# A nanobody against a PhzF family protein, one mutation at a time

We began with a 125-residue nanobody whose binding loops rested on a mostly loop-lined patch of its target, a PhzF family phenazine biosynthesis protein from Actinomycetes. Every structure and every effect on binding here was computed, not measured.

The target: MNATIATAVAHAHRHGVGALQLRTKAGPVSVSTAKAPDGTVTATLVSVPPRSVPLAEADLAELLTALRRSAGDLDPALPPRVAYAGAWHPVVAVAGRGRLADLDYDMPALADLMRRRDWTTVALVWRESPTVFHARNPFPPGGVVEDPATGAAAAAFGGYLRELELVPTPATLTVLQGADMGRPSTITVTVPRETGSGIGGVGDGRGDRVVDA

The starting design: QVQLVESGGGSVQAGGSLRLSCAASGRTFSTYRIAWFRQAPGKERENVAVIYLSGRNKYYAESVKGRFTISRDNAKNTVYLQMNSLKPEDTAVYYCAAAEVYNRGPYDEEGFDYWGQGTQVTVSS

Predicted structure:
Amino acid sequence: MNATIATAVAHAHRHGVGALQLRTKAGPVSVSTAKAPDGTVTATLVSVPPRSVPLAEADLAELLTALRRSAGDLDPALPPRVAYAGAWHPVVAVAGRGRLADLDYDMPALADLMRRRDWTTVALVWRESPTVFHARNPFPPGGVVEDPATGAAAAAFGGYLRELELVPTPATLTVLQGADMGRPSTITVTVPRETGSGIGGVGDGRGDRVVDA
Amino acid sequence: QVQLVESGGGSVQAGGSLRLSCAASGRTFSTYRIAWFRQAPGKERENVAVIYLSGRNKYYAESVKGRFTISRDNAKNTVYLQMNSLKPEDTAVYYCAAAEVYNRGPYDEEGFDYWGQGTQVTVSS
């Protein structure tokens, strides 16, 4: 379910808003689309209960090599982990926006690693403010270089933040994705206080380049 | 703005115990990551322990693991440092510090915005 928001929004533009069932490794996921008064199409999903596990030191080293990054690029306040909310996404946080914008990775190496570990996307993030994050999601297992709006990864990231207490809960977070690939989108992530509760995500897939920014 | 006041320092013989307290006033204490730092004479200030918002997530410097325990009581806006099996090298001024969770450098002095005045701990042989 790695392009769920963008896929659902595109489907709604062709076929109208409504409920969709998308098949994932974790089973079917319901997504609803709706048209806002300004004409923008949004997609809403609620994740399965999230969890995360430590990212093994050897896996992090291989991942950073494939991403052409070093440990010095990382934000130590956001430690690497593999986050789950229906699929597994390693979370890698960079300390500066420029290192997020400057993405040029070894796709064959990353694809091989992600296949071996059953990872779906990499959640590359930068924390702009207490509640605003920017994300890019390399997506070799999906056959594409990058996914512009990854609702499942944003939900997994919300679960990661709650588990590590990197945000006070309950929280409403903004994840900005796709801007560096010319397809900006905004994913609103709602993080309830109760651990084990699903993470909500609402996104429009078109981003703020259109009329509703 | 949060104000922090340490207490509980004093003199103790090696092998003894002390419990430091850090009381906070002002903004909501439960949204801050809290740390203890210490500075021995002639040395740089160093991190001793860090505790996150609910108290579930904690960090300890290697030199104090197994001997010190950090805890918090958010209802009382207080963080504690229980120091057991004290050694002369633990002699220092101990400082309480607070940071918002998004601050970079979660274990570094530069990552903390608010500081107490410090409390002296002296451990004699």
């Amino acid at each position: 379910m790695n392009a769920t928001i963008a896929t659902a929004v595109a489907h709604a533009h062709r076929h109208g808003v409504g409920a969709l069932q998308l098949r994932t490794k974790a089973g079917p996921v319901s997504v609803s689309t709706a048209k806002a008064p300004d004409g923008t199409v949004t997609a809403t999903l609620v994740s399965v209960p999230p969890r995360s596990v430590p990212l093994a030191e050897a896996d992090l080293a291989e991942l950073l090599t494939a991403l052409r990054r070093s440990a010095g690029d990382l934000d130590p306040a956001l430690p690497p982990r593999v986050a789950y909310a229906g699929a597994w996404h390693p979370v890698v946080a960079v300390a500066g926006r420029g290192r997020l914008a400057d993405l040029d990775y070894d796709m064959p190496a990353l694809a091989d690693l992600m296949r071996r570990r059953d990872w779906t996307t990499v959640a590359l993030v930068w924390r702009e403010s207490p509640t605003v994050f920017h994300a890019r999601n390399p997506f070799p297992p999906g056959g594409v270089v990058e996914d512009p709006a990854t609702g499942a990864a944003a939900a997994a990231f919300g679960g990661y933040l709650r588990e590590l207490e990197l945000v006070p809960t309950p929280a409403t977070l903004t994840v900005l994705q796709g801007a560096d690939m010319g397809r900006p989108s905004t994913i609103t992530v709602t993080v309830p206080r109760e651990t084990g509760s699903g993470i909500g995500g609402v996104g429009d897939g078109r981003g703020d380049r259109v009329v509703d920014a | 703005q949060v104000q922090l006041v340490e207490s509980g320092g004093g003199s103790v013989q090696a092998g003894g115990s002390l419990r430091l307290s850090c009381a906070a006033s002002g903004r909501t204490f439960s949204t801050y990551r809290i740390a203890w730092f210490r500075q021995a004479p002639g040395k740089e200030r160093e991190n001793v322990a860090v505790i996150y918002l609910s108290g579930r997530n904690k960090y300890y410097a290697e030199s104090v693991k197994g001997r010190f325990t950090i805890s918090r009581d958010n209802a009382k806006n207080t963080v504690y440092l229980q120091m057991n099996s004290l050694k002369p090298e633990d002699t220092a001024v101990y400082y309480c510090a607070a940071a918002e969770v998004y601050n970079r450098g979660p274990y570094d002095e530069e990552g903390f915005d608010y500081w107490g005045q410090g409390t002296q701990v002296t451990v004699s042989s």

Residues are numbered sequentially along each chain, without an antibody scheme. The binder's CDR2 loop gathered around the target's Glu165, while Thr31 of CDR1 lay against the target's Pro168. CDR3 reached across to the target's Asp75, Pro76, Ala77, Ala95, Arg127, Pro130 and Leu166. Each step made one mutation in the working design, meaning the best so far.

## The side chains of CDR3 and CDR2

Step one changed Pro106 to Glu in CDR3, and the binder was predicted to bind less readily. Proline had rested against the target's Pro76 and Ala77, whereas the variant had no reliable placement. A long, charged side chain probably suited that small nonpolar patch poorly.

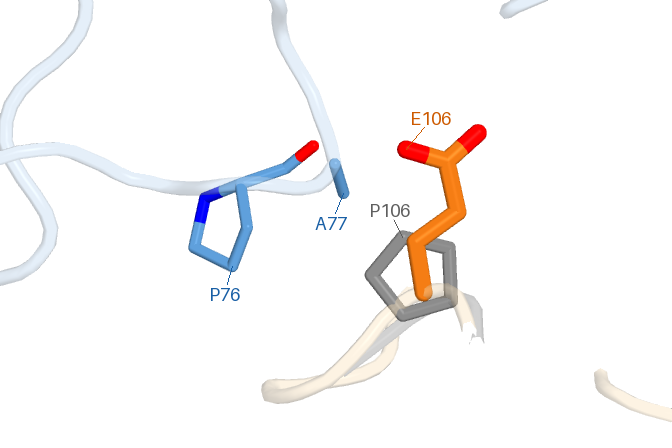
Pro106 to Glu, overlaid on the earlier pose, with the old side chain gray, the new one orange, and target residues Pro76 and Ala77 blue. Each close-up shows one of several predicted models, with close polar atoms joined by dashes; the discussion ignores those that don't recur across predictions.

With Tyr52 to Gly in CDR2, the modelled binder held the target far more loosely. Tyrosine had leaned against the target's Glu165, and without it no convincing pose emerged. Glycine removed the ring and may also have slackened the loop.

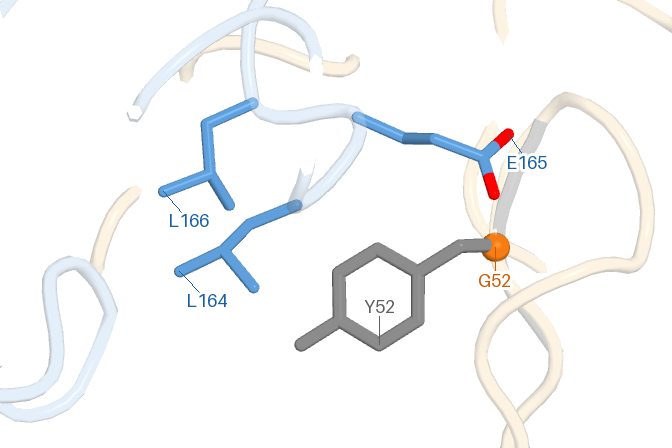
Tyr52 to Gly, overlaid on the earlier pose beside target Leu164, Glu165 and Leu166.

The Arg104 to Met variant showed far poorer predicted binding. This CDR3 arginine had touched the target's Asp75 and Ala95, and its replacement left the docking uncertain. Methionine kept much of the length, suggesting that the charged, hydrogen-bonding tip mattered.

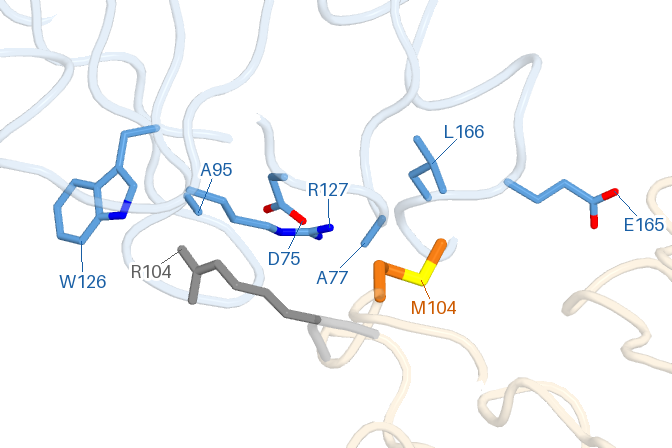
Arg104 to Met, overlaid on the earlier pose near target Asp75, Ala95 and Arg127.

Leu53 to Lys, in CDR2, was computed to reduce affinity sharply. Leucine had covered the target's Pro168, while the lysine variant found no dependable fit. The proline ring presumably preferred a hydrophobic neighbour to a charged one.

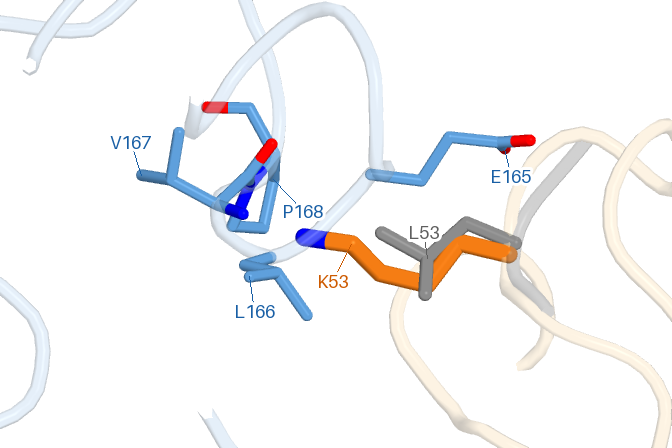
Leu53 to Lys, overlaid on the earlier pose along target Glu165 to Pro168.

So, Asn57 to Arg versus the working design: the variant was predicted to bind tighter, and it was carried forward. Asparagine had hydrogen-bonded with the target's Glu165. Arginine instead lay against the target's Leu164, at the end of a helix, and hydrogen-bonded to its backbone. That new hold apparently outweighed losing both the old bonds and the packing of the binder's Arg56 against Glu165.

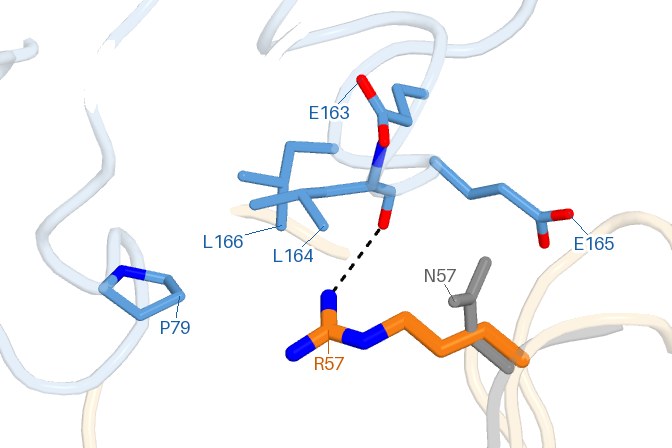
Asn57 to Arg, with target Pro79, Glu163, Leu164 and Glu165.

The next step took that Arg57 to His, and the binder was expected to bind far less readily. The hold on the target's Leu164 gave way to an uncertain pose. Histidine, shorter and mostly neutral, probably reproduced neither arginine's reach nor asparagine's bonding geometry. Arginine stayed.

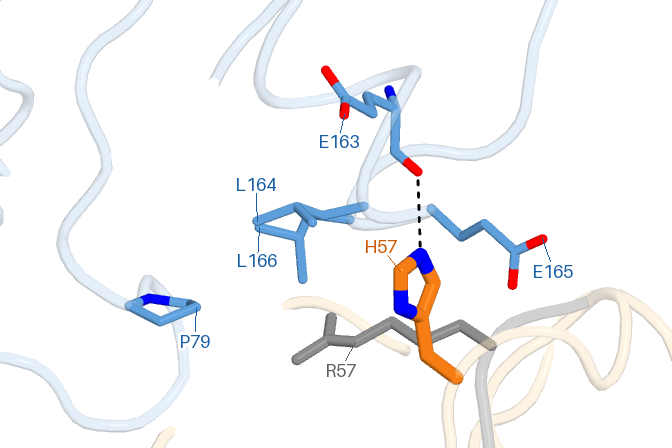
Arg57 to His, with target Pro79, Glu163, Leu164 and Glu165.

## The middle of CDR3

As for Asn103 to Leu, the modelled binder held on more loosely. Asparagine had only grazed the target's Ala77, and leucine made no consistent contact. Next door, however, the binder's Arg104 lost the packing and salt bridge it had with the target's Asp75 in the working design. Asn103 may have helped to position its neighbour.

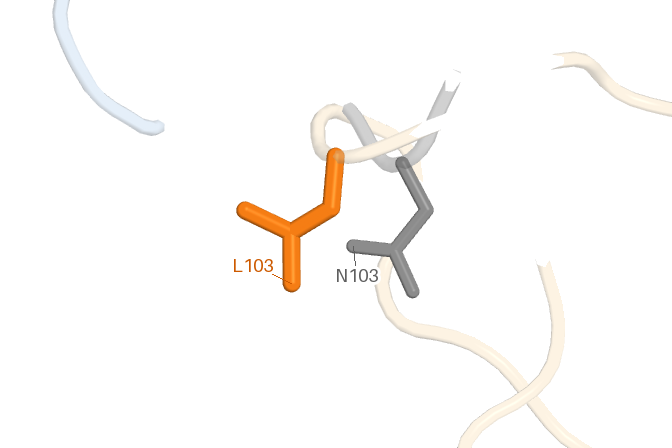
Asn103 to Leu, with no target residue near enough to draw.

The Tyr102 to Lys variant showed much poorer computed binding. Tyrosine had lain against the target's Arg127 and Pro130, but with lysine the binder could not be placed securely. The mutation removed a broad packing surface and may have put two positive charges close together.

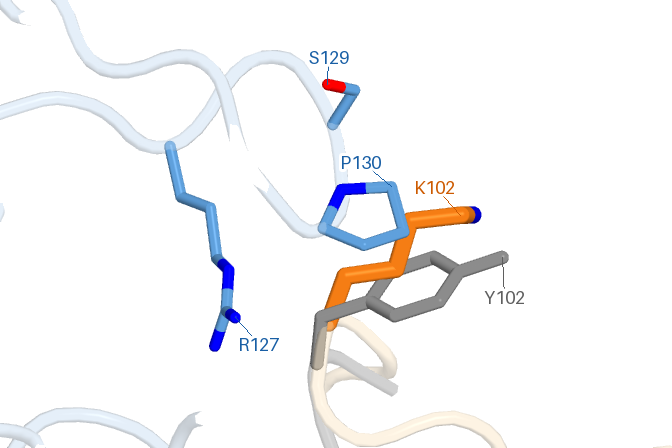
Tyr102 to Lys, with target Arg127, Ser129 and Pro130.

Arg104 to Leu came out as strongly affinity-reducing in the prediction. Besides packing, arginine had supplied the salt bridge to the target's Asp75 and a hydrogen bond to the backbone of the target's Ala95. Leucine could offer neither, which likely explains why no clear pose formed.

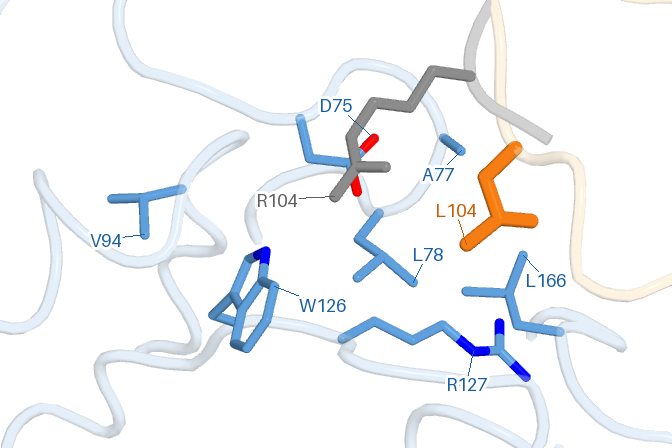
Arg104 to Leu, overlaid on the earlier pose near target Asp75, Trp126 and Arg127.

## Around the target's Glu165 and its prolines

Set against the working design, Gly55 to Asn was predicted to bind far more weakly. This CDR2 glycine had scarcely brushed the target's Glu165, so contacts alone did not explain the result or the variant's doubtful placement. Perhaps the turn needed a backbone shape that glycine adopts most easily.

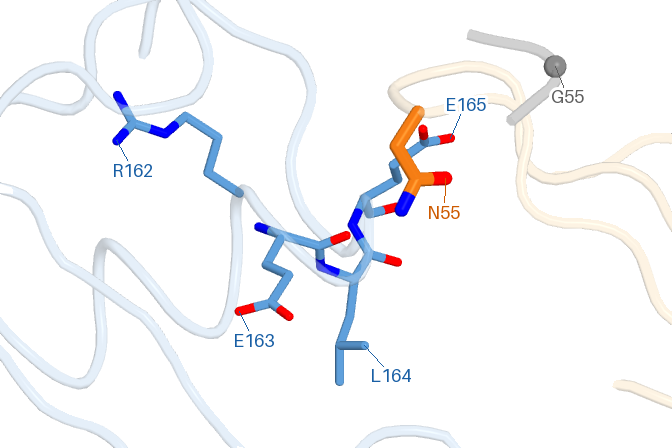
Gly55 to Asn, overlaid on the earlier pose along target Arg162 to Glu165.

After Tyr102 to Asp, the binder was expected to engage the target much less readily. Packing on the target's Arg127 and Pro130 was replaced by an unreliable pose, although an acid might have paired with that arginine. With both charges faring badly here, the missing ring was the likelier cause.

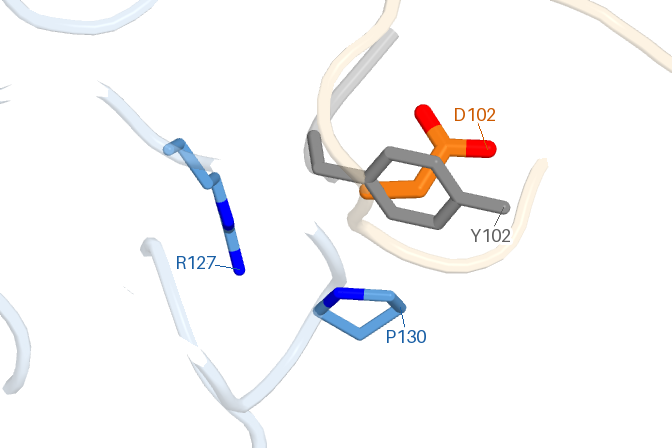
Tyr102 to Asp, with target Arg127 and Pro130.

With Pro106 to Lys, the computed grip was looser. Lysine still touched the target's Pro76 but gave up proline's contact with Ala77. Taken with the glutamate result, this suggested that long side chains of either charge fitted poorly.

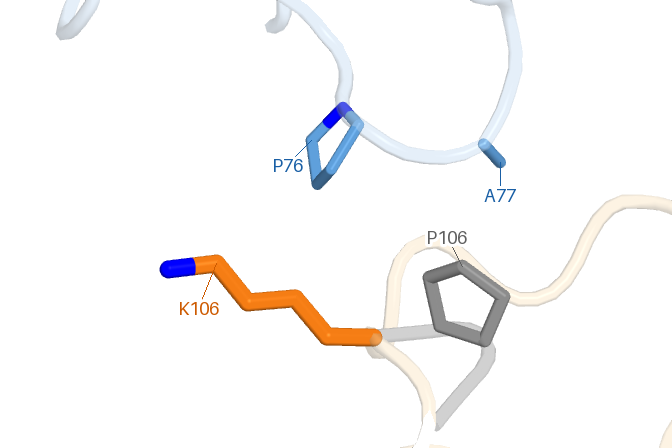
Pro106 to Lys, with target Pro76 and Ala77.

The Leu53 to Asp variant showed far poorer predicted binding. In the working design, leucine had both covered the target's Pro168 and made a backbone hydrogen bond with its Glu165. Aspartate gave no trustworthy pose, plausibly because it removed hydrophobic surface and brought one acid near another.

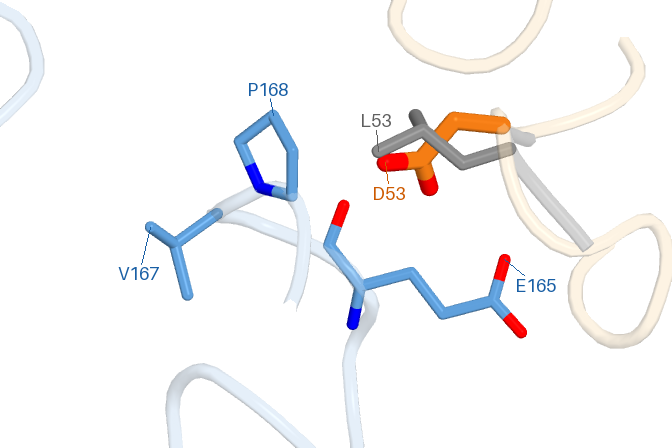
Leu53 to Asp, overlaid on the earlier pose near target Glu165, Val167 and Pro168.

Pro106 to Gly was computed to enhance affinity, and it joined Arg57 in the working design. Where proline had packed against the target's Pro76 and Ala77, glycine only skimmed Pro76, but the binder's Arg104 now packed there. The extra room or flexibility may have let arginine settle in, something glutamate and lysine would not have offered as well.

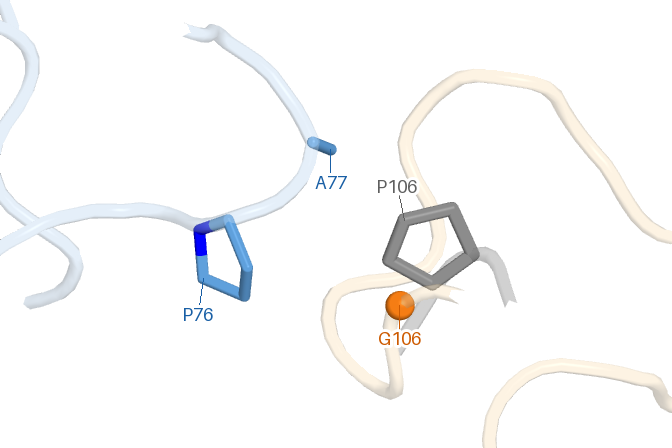
Pro106 to Gly, with target Pro76 and Ala77.

So, Leu53 to Pro versus this new working design: predicted binding was far weaker. Leucine's contacts with the target's Pro168 and Glu165 gave way to an ill-defined pose. Although nonpolar, proline is shorter, stiffens the backbone and lacks an amide hydrogen. The substitutions here together suggested a need for leucine's shape as well as its hydrophobicity.

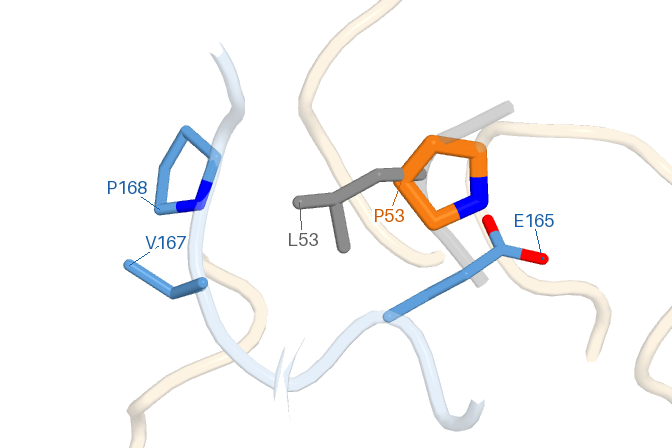
Leu53 to Pro, with target Glu165, Val167 and Pro168.

## Polar contacts with the target's Glu165 and Asp75

Following Ser54 to Asp, the modelled binder bound far less readily. Aspartate kept serine's backbone hydrogen bond with the target's Glu165 but traded the side-chain bond for a close approach of like charges. It also bonded to the target's Thr169, and neighbouring CDR2 residues gained contacts. Meanwhile, the binder's Leu53 lost its backbone bond to Glu165, and its Tyr102 came away from the target's Arg127. Repulsion and these losses probably outweighed the gains.

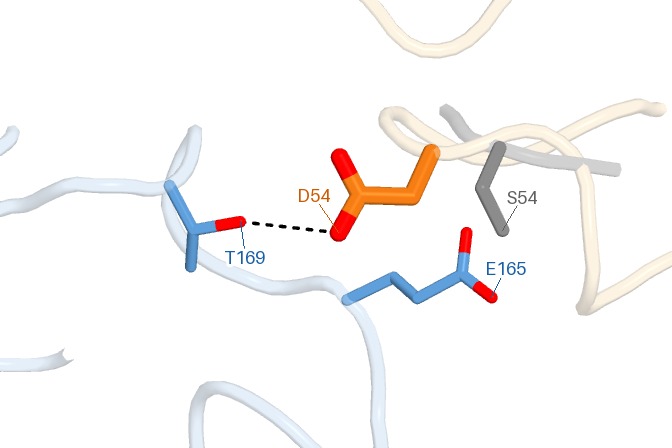
Ser54 to Asp, with target Glu165 and Thr169.

For Arg104 to Tyr, the prediction was a much looser hold. By now arginine packed against the target's Asp75, Pro76 and Ala95, formed a salt bridge with Asp75, and hydrogen-bonded to the target's backbone at Arg127. Tyrosine retained only the Pro76 contact. Like methionine and leucine, it seemed unable to stand in for the charged tip.

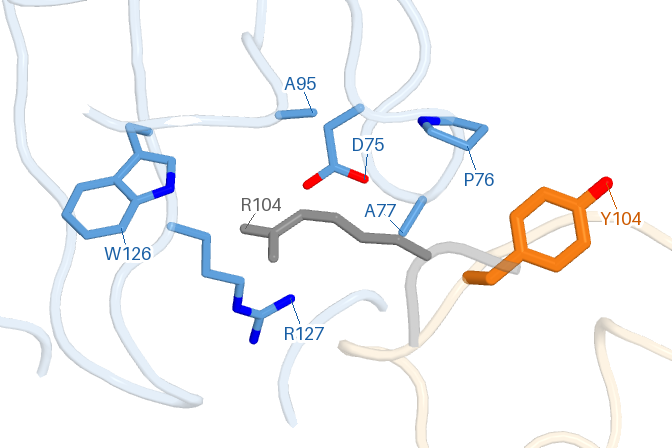
Arg104 to Tyr, with target Asp75, Pro76, Ala95 and Arg127.

The Arg56 to Leu variant showed much poorer computed binding. This CDR2 arginine had formed a salt bridge with the target's Glu165, and with leucine the binder's placement became uncertain. Losing that charge pairing was the likely reason.

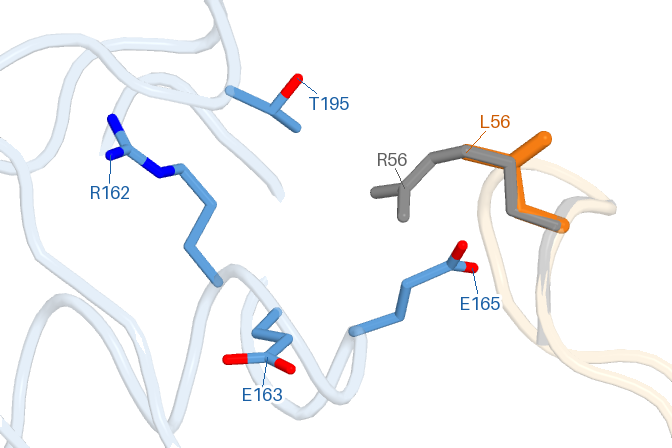
Arg56 to Leu, with target Arg162, Glu163, Glu165 and Thr195.

## The interface as a whole

The best design overall carried Asn57 to Arg and Pro106 to Gly. It was predicted to bind far better than the starting design, with moderate confidence in the modelled interface.

Its sequence: QVQLVESGGGSVQAGGSLRLSCAASGRTFSTYRIAWFRQAPGKERENVAVIYLSGRRKYYAESVKGRFTISRDNAKNTVYLQMNSLKPEDTAVYYCAAAEVYNRGGYDEEGFDYWGQGTQVTVSS

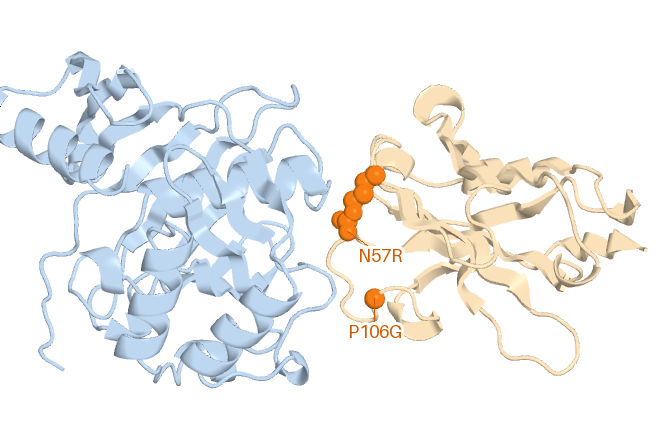
The final complex, with the target pale blue, the binder pale orange, and the mutated binder residues Arg57 and Gly106 as orange spheres.

What, then, did this target want? In CDR2, the predictions favored surrounding the target's Glu165 with an aromatic ring at binder position 52, a small hydrogen-bond donor at 54 and a positive charge at 56, with glycine at 55. On either side, they favored hydrophobic Leu53 against the target's Pro168 and a long Arg57 reaching the target's Leu164 backbone.

In CDR3, they favored aromatic Tyr102 against the target's Arg127 and Pro130, and Arg104 paired with the target's Asp75, apparently helped by the binder's Asn103 and Gly106. The binder's Thr31 and Val101 also made contact but were never varied.

The predictions argued against acids near the target's Glu165, charges at binder positions 53, 102 and 106, proline at 53, and replacing the interface arginines with neutral side chains. They also called for care at binder positions 55 and 103, where mutations lowered predicted binding even though the original residues hardly met the target.